# Mutating a minibinder against rubrerythrin

Target, bacterial rubrerythrin: MTAEQKEQLIKSQQGELNAVLIYQRLARITKHEKGEEVFSEIAADEGKHATILKSYTNEVLKPDGKKAKVVGFLYKLLGHNFVMGLLEKGELKSIDNYEPLKNDFPKIQQIIDDELRHAAMAKSLLR

Starting binder: SELERKIRNIKRLFRRLRRLLRKLYKLLKKGLDKGNIEEYLKIAEEVKRRSKIILEIITRDPEANELFFDVAEIMMKISEHIEENSN

All structures and outcomes here come from computational prediction, not measurement, and real binding may differ.

## K52Y + A72W

The starting binder, our current lead, has no reliable pose, so its contacts are unknown. What would you expect from K52Y in its second helix and A72W in its third?

Expect weaker binding, likely. Both mutations add aromatic bulk, but the variant finds no dependable pose either.

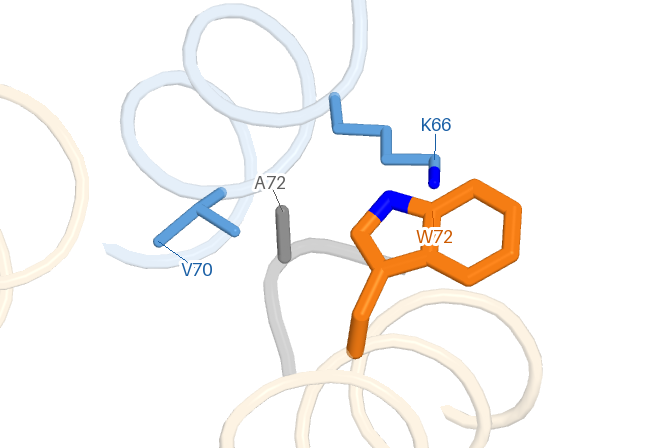
A72W near target K66 and V70, with the old side chain gray, the new one orange and target residues blue. In every panel, a dashed line is a polar contact in that particular model; the text counts only contacts that most of the models share.

## K48R + F68L + A72M

Does K48R in binder helix 2, with F68L and A72M in helix 3, weaken the interaction?

Yes, it is predicted to. The charge at 48 is kept while nonpolar bulk shifts from 68 to 72, but no clear pose emerges to explain the decline.

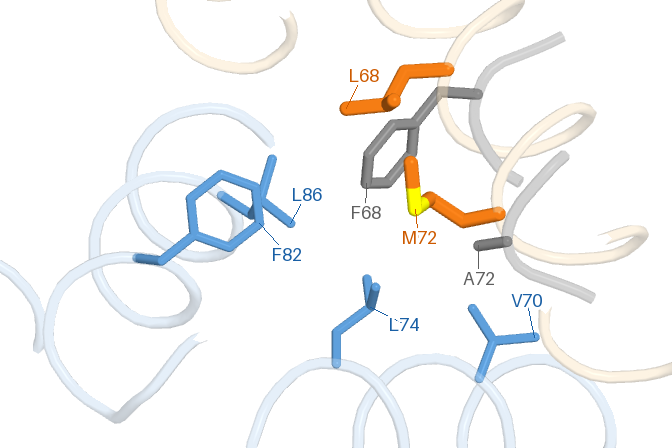
F68L and A72M with target V70, L74, F82 and L86.

## F69L + M76K

What is the expected effect of these two mutations in binder helix 3?

They are expected to diminish binding. Trading a ring for leucine and methionine for a charged residue may remove useful hydrophobic surface, though the pose remains uncertain.

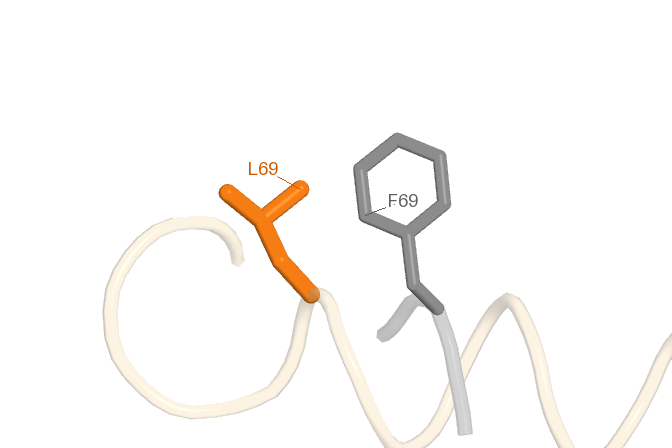
F69L, with no target residue close enough to draw.

## R60W + F69V

After R60W in helix 2 and F69V in helix 3, how well does this binder bind?

Probably less well than before. One ring is added and another removed, and without a trustworthy pose neither mutation can be blamed.

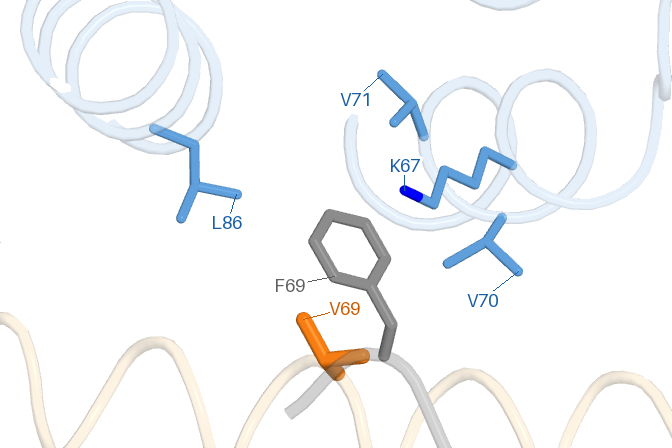
F69V with target K67, V70, V71 and L86.

## E56M + A72L + M76R

How does E56M in helix 2, with A72L and M76R in helix 3, look for binding?

Poor; predicted binding deteriorates. Two positions become more hydrophobic and one gains a charge, yet the binder's placement stays unresolved.

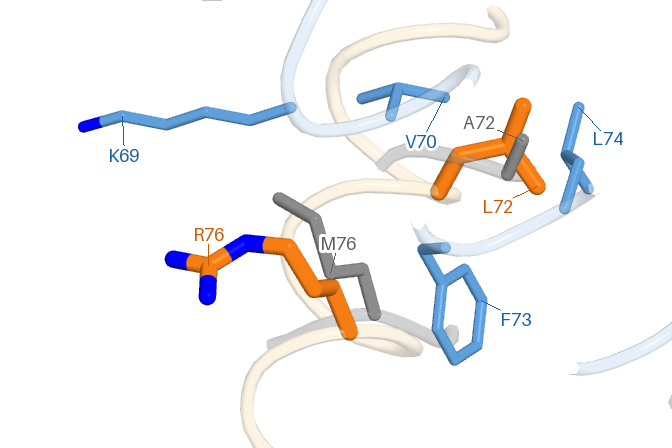
M76R and A72L with target K69, V70, F73 and L74.

## F68E

What would you expect if this helix 3 phenylalanine alone became glutamate?

Expect weaker binding. There is still no firm pose, but this single mutation suggests that position 68 suits a nonpolar ring better than an acid.

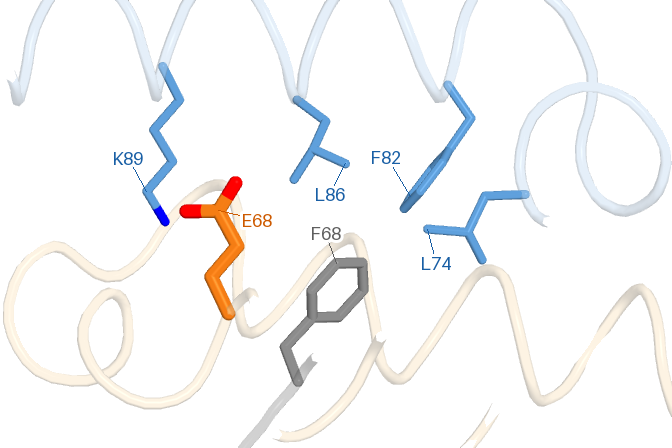
F68E with target L74, F82, L86 and K89.

## F69Y + A72N + M75L

Do these three mutations in binder helix 3 weaken the interaction?

Yes, according to the prediction. Tyrosine and asparagine add polar groups that would be costly to bury, but no credible pose is available to check that idea.

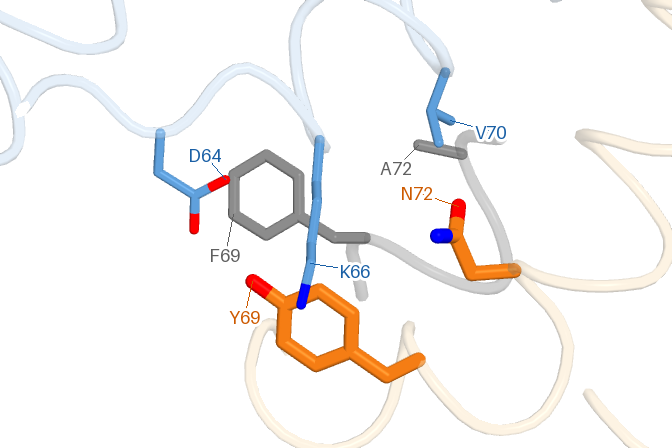
F69Y and A72N with target D64, K66 and V70.

## P62Q + L67I

What is the expected effect of replacing P62 and L67, early in binder helix 3?

Binding is expected to improve greatly, and this variant becomes the current lead. A well-defined pose appears, with binder helices lying against a hydrophobic patch around target V70, L74, L78, F82 and L86.

Q62 only grazes target K93 and I67 makes no lasting contact, so direct interactions hardly explain the gain. Removing proline or repacking position 67 may adjust the helix, but the two effects cannot be separated.

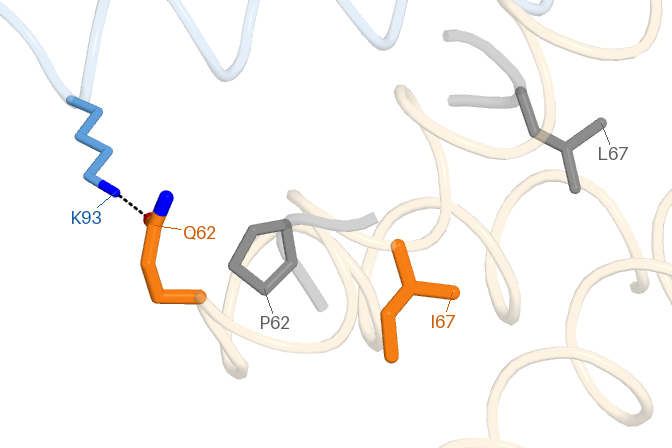
P62Q and L67I with target K93.

## F69V + M75I

In the current lead, F69 rests on target K67, V70 and L86, and M75 on target F73. After F69V + M75I, how well does it bind?

Probably far less well. The pose becomes unreliable. Both replacements branch close to the backbone and have less reach, so they may fail to fill the same space.

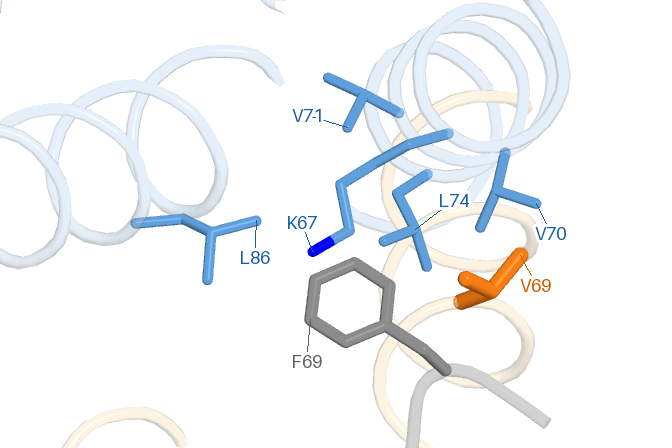
F69V with target K67, V70, V71, L74 and L86.

## F14L + A72K + E73M

Binder F14, in helix 1, contacts target L74, L77 and L78; A72 meets target L74, and E73 meets target K66 and V70. How does mutating all three look?

Very poor; predicted binding falls sharply and the pose is lost. Placing lysine against a leucine and removing an acid beside a target lysine are both plausible causes, as is losing the ring.

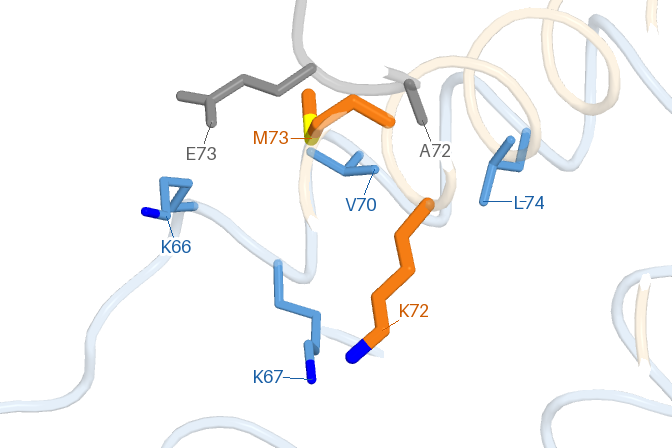
A72K and E73M with target K66, K67, V70 and L74.

## F14Y + F69L

Binder F14 covers three target leucines, while F69 lies on target K67, V70 and L86. What would you expect from F14Y + F69L?

Expect much weaker binding, with no settled pose. The new hydroxyl may sit badly among leucines, or L69 may be too small to replace the ring.

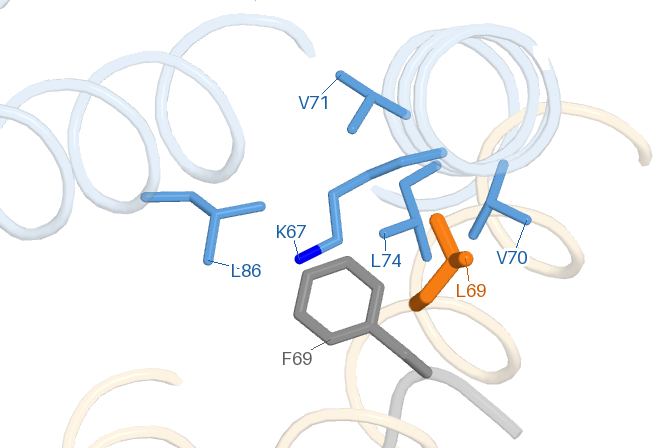
F69L with target K67, V70, V71, L74 and L86.

## A72W

Binder A72 sits against target L74. Does tryptophan here, now on its own, weaken the interaction?

Yes, severely in the prediction, and no convincing pose remains. The helix probably approaches the target too closely here to admit a large side chain, consistent with the earlier variants that enlarge this residue.

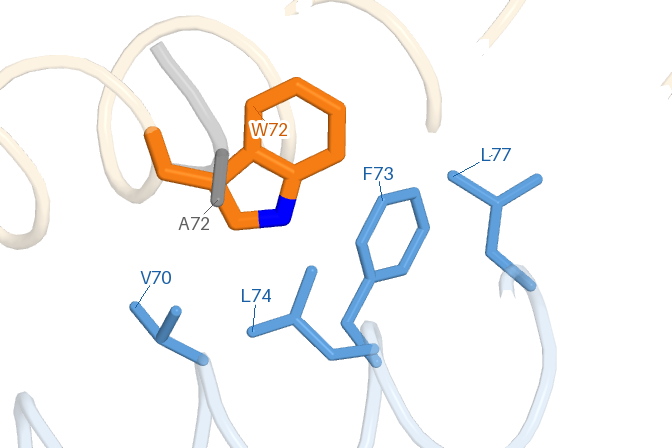
A72W with target V70, F73, L74 and L77.

## T59W + E73D

Binder T59, in helix 2, just brushes target K89, and E73 lies against target K66 and V70. What is the expected effect of T59W + E73D?

It is expected to diminish binding. W59 spreads over target F82, G85, L86 and K89, while D73 keeps both neighbours and forms a salt bridge with K66. However, the pose shifts: binder K52 reaches target L78, and binder L55 loses G85 and L86. Tryptophan may be displacing a residue that already fits well, although D73 could also contribute.

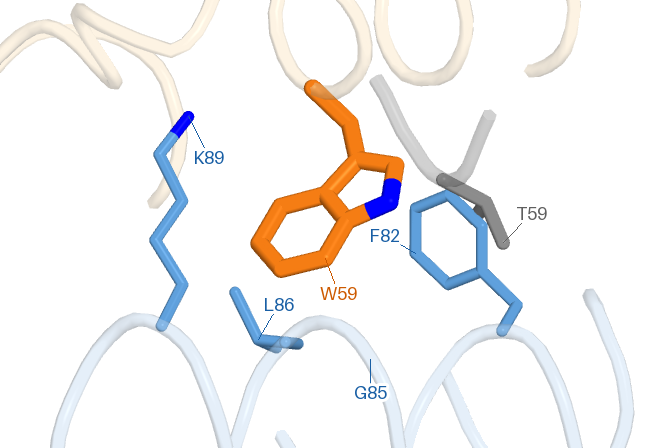
T59W with target F82, G85, L86 and K89.

## F68H

Binder F68 nestles against target L74 and F82. After F68H, how well does the design bind?

Probably much less well, and its pose is no longer dependable. Histidine keeps a ring but is smaller and more polar. As with glutamate earlier, the likely problem is polarity against a hydrophobic surface.

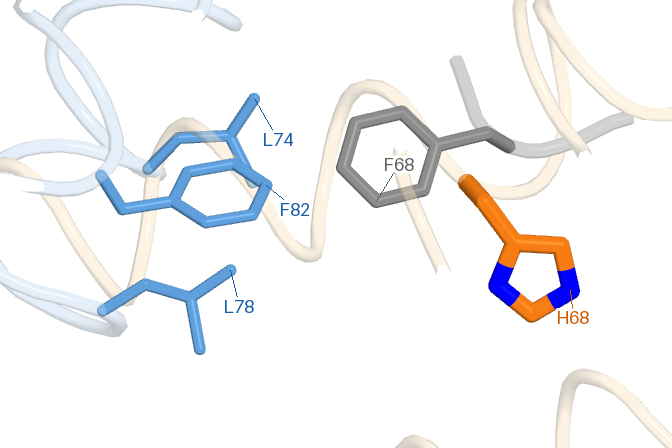
F68H with target L74, L78 and F82.

## L17I + F68E + E73A

Binder L17, in helix 1, touches target L78 and F82; F68 touches target L74 and F82, and E73 target K66 and V70. How does this triple mutation look?

Very poor; modelled binding drops steeply, leaving no clear pose. F68E is a suspect because it is unfavorable alone in the starting binder, but the other two may add to the loss.

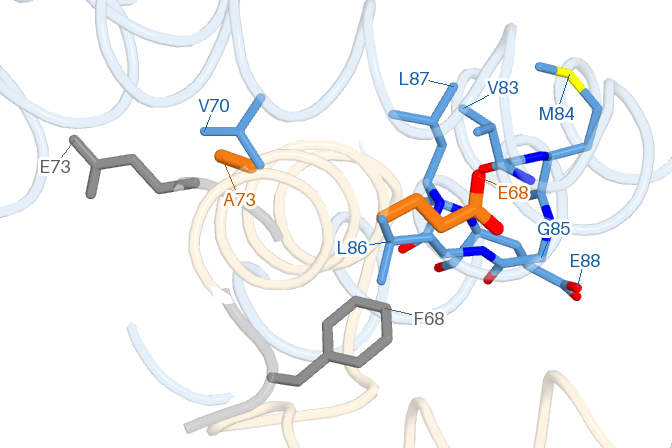
F68E and E73A with target V70 and the stretch from V83 to E88.

## L55I

Binder L55, in helix 2, lies over target F82, G85 and L86. What would you expect from its isomer, isoleucine?

Expect much stronger binding; this variant becomes the current lead. I55 keeps those contacts and adds target K89. Binder I58 now reaches target L86, while binder F69 loses it. The different branching may seat helix 2 more snugly in this background.

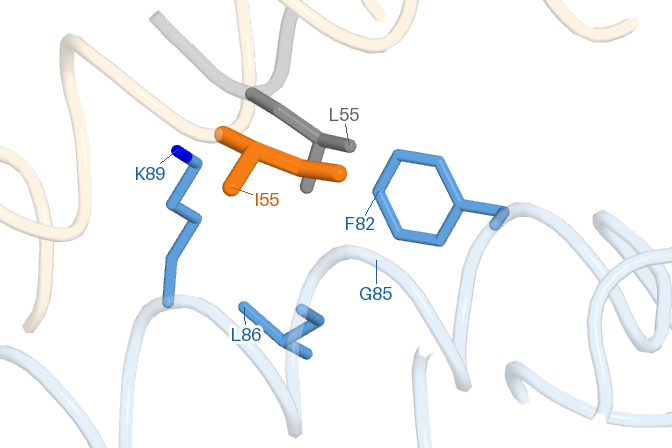
L55I with target F82, G85, L86 and K89.

## L20K + I55L + R60Q

Binder L20 in helix 1 and R60 in helix 2 make no persistent target contact, whereas I55 touches target F82, G85, L86 and K89. Does L20K + I55L + R60Q weaken the interaction?

No, the predicted interaction tightens greatly, and the variant becomes the current lead. The restored L55 gives up K89, and K20 and Q60 make no lasting contact. Binder V47 gains target L78 and binder K48 gains L77 and L78, while binder F14 leaves its three target leucines.

With position 55 back to leucine, the advantage over the P62Q + L67I variant lies with L20K, R60Q or both. They may indirectly alter how the helices sit, but their own contacts offer no explanation.

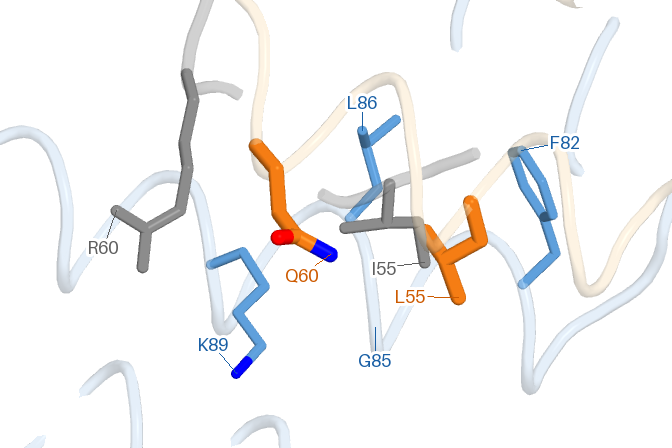
I55L and R60Q with target F82, G85, L86 and K89.

## E73K

Binder E73 still lies against target K66 and V70. What is the expected effect of reversing its charge?

Binding is expected to diminish greatly, and the pose becomes uncertain. Lysine is probably repelled by target K66. This fits the other variants at 73, among which only the one with aspartate holds a pose.

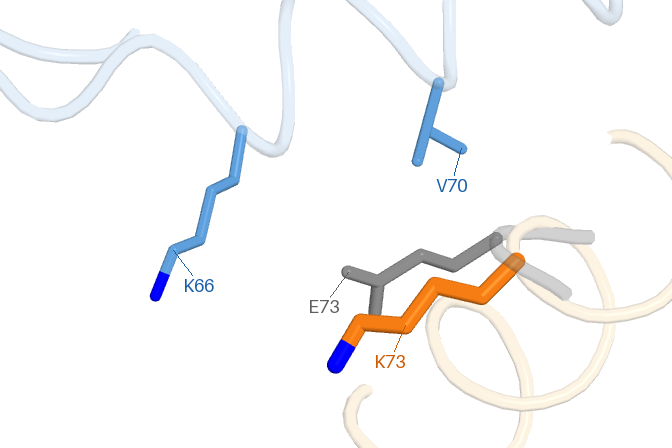
E73K with target K66 and V70.

## What this target wants from a binder

The best design carries L20K + R60Q + P62Q + L67I. It has a well-defined modelled interface and is predicted to bind far better than the start.

Final binder: SELERKIRNIKRLFRRLRRKLRKLYKLLKKGLDKGNIEEYLKIAEEVKRRSKIILEIITQDQEANEIFFDVAEIMMKISEHIEENSN

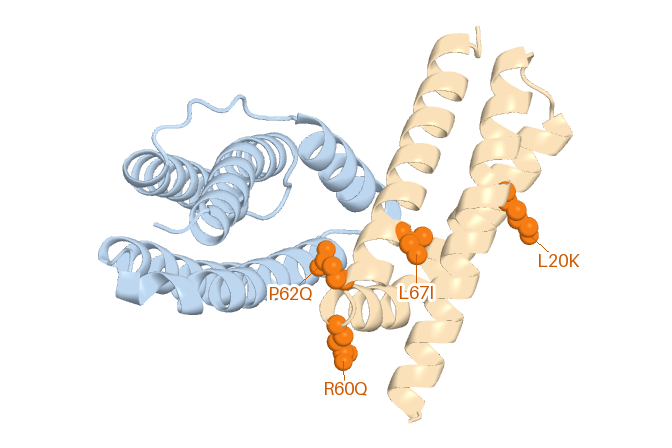
The final complex, with the target pale blue, the binder pale orange and side chains that differ from the start as orange spheres.

The predictions favor two binder helices covering a hydrophobic patch edged with lysines. In helix 2, V47 and K48 cover target L78, with K48 also on L77. Binder S51, I54 and L55 gather around target F82, L55 and I58 meet target L86, and T59 meets target K89. Either leucine or isoleucine can serve at 55, depending on the background.

In helix 3, the predictions favor phenylalanine at 68 against target L74 and F82, a small residue at 72 against target L74, and an acid at 73 beside target K66. Binder F69 spans target K67, V70, L74 and L86, while binder M75 and M76 meet target F73. These three seem worth keeping, though none is mutated alone.

The predictions disfavor polarity at 68, bulk at 72 and positive charge at 73. Extra contacts, as with W59, do not guarantee improvement, and positions with little or no target contact deserve attention, since all four retained mutations lie at such sites.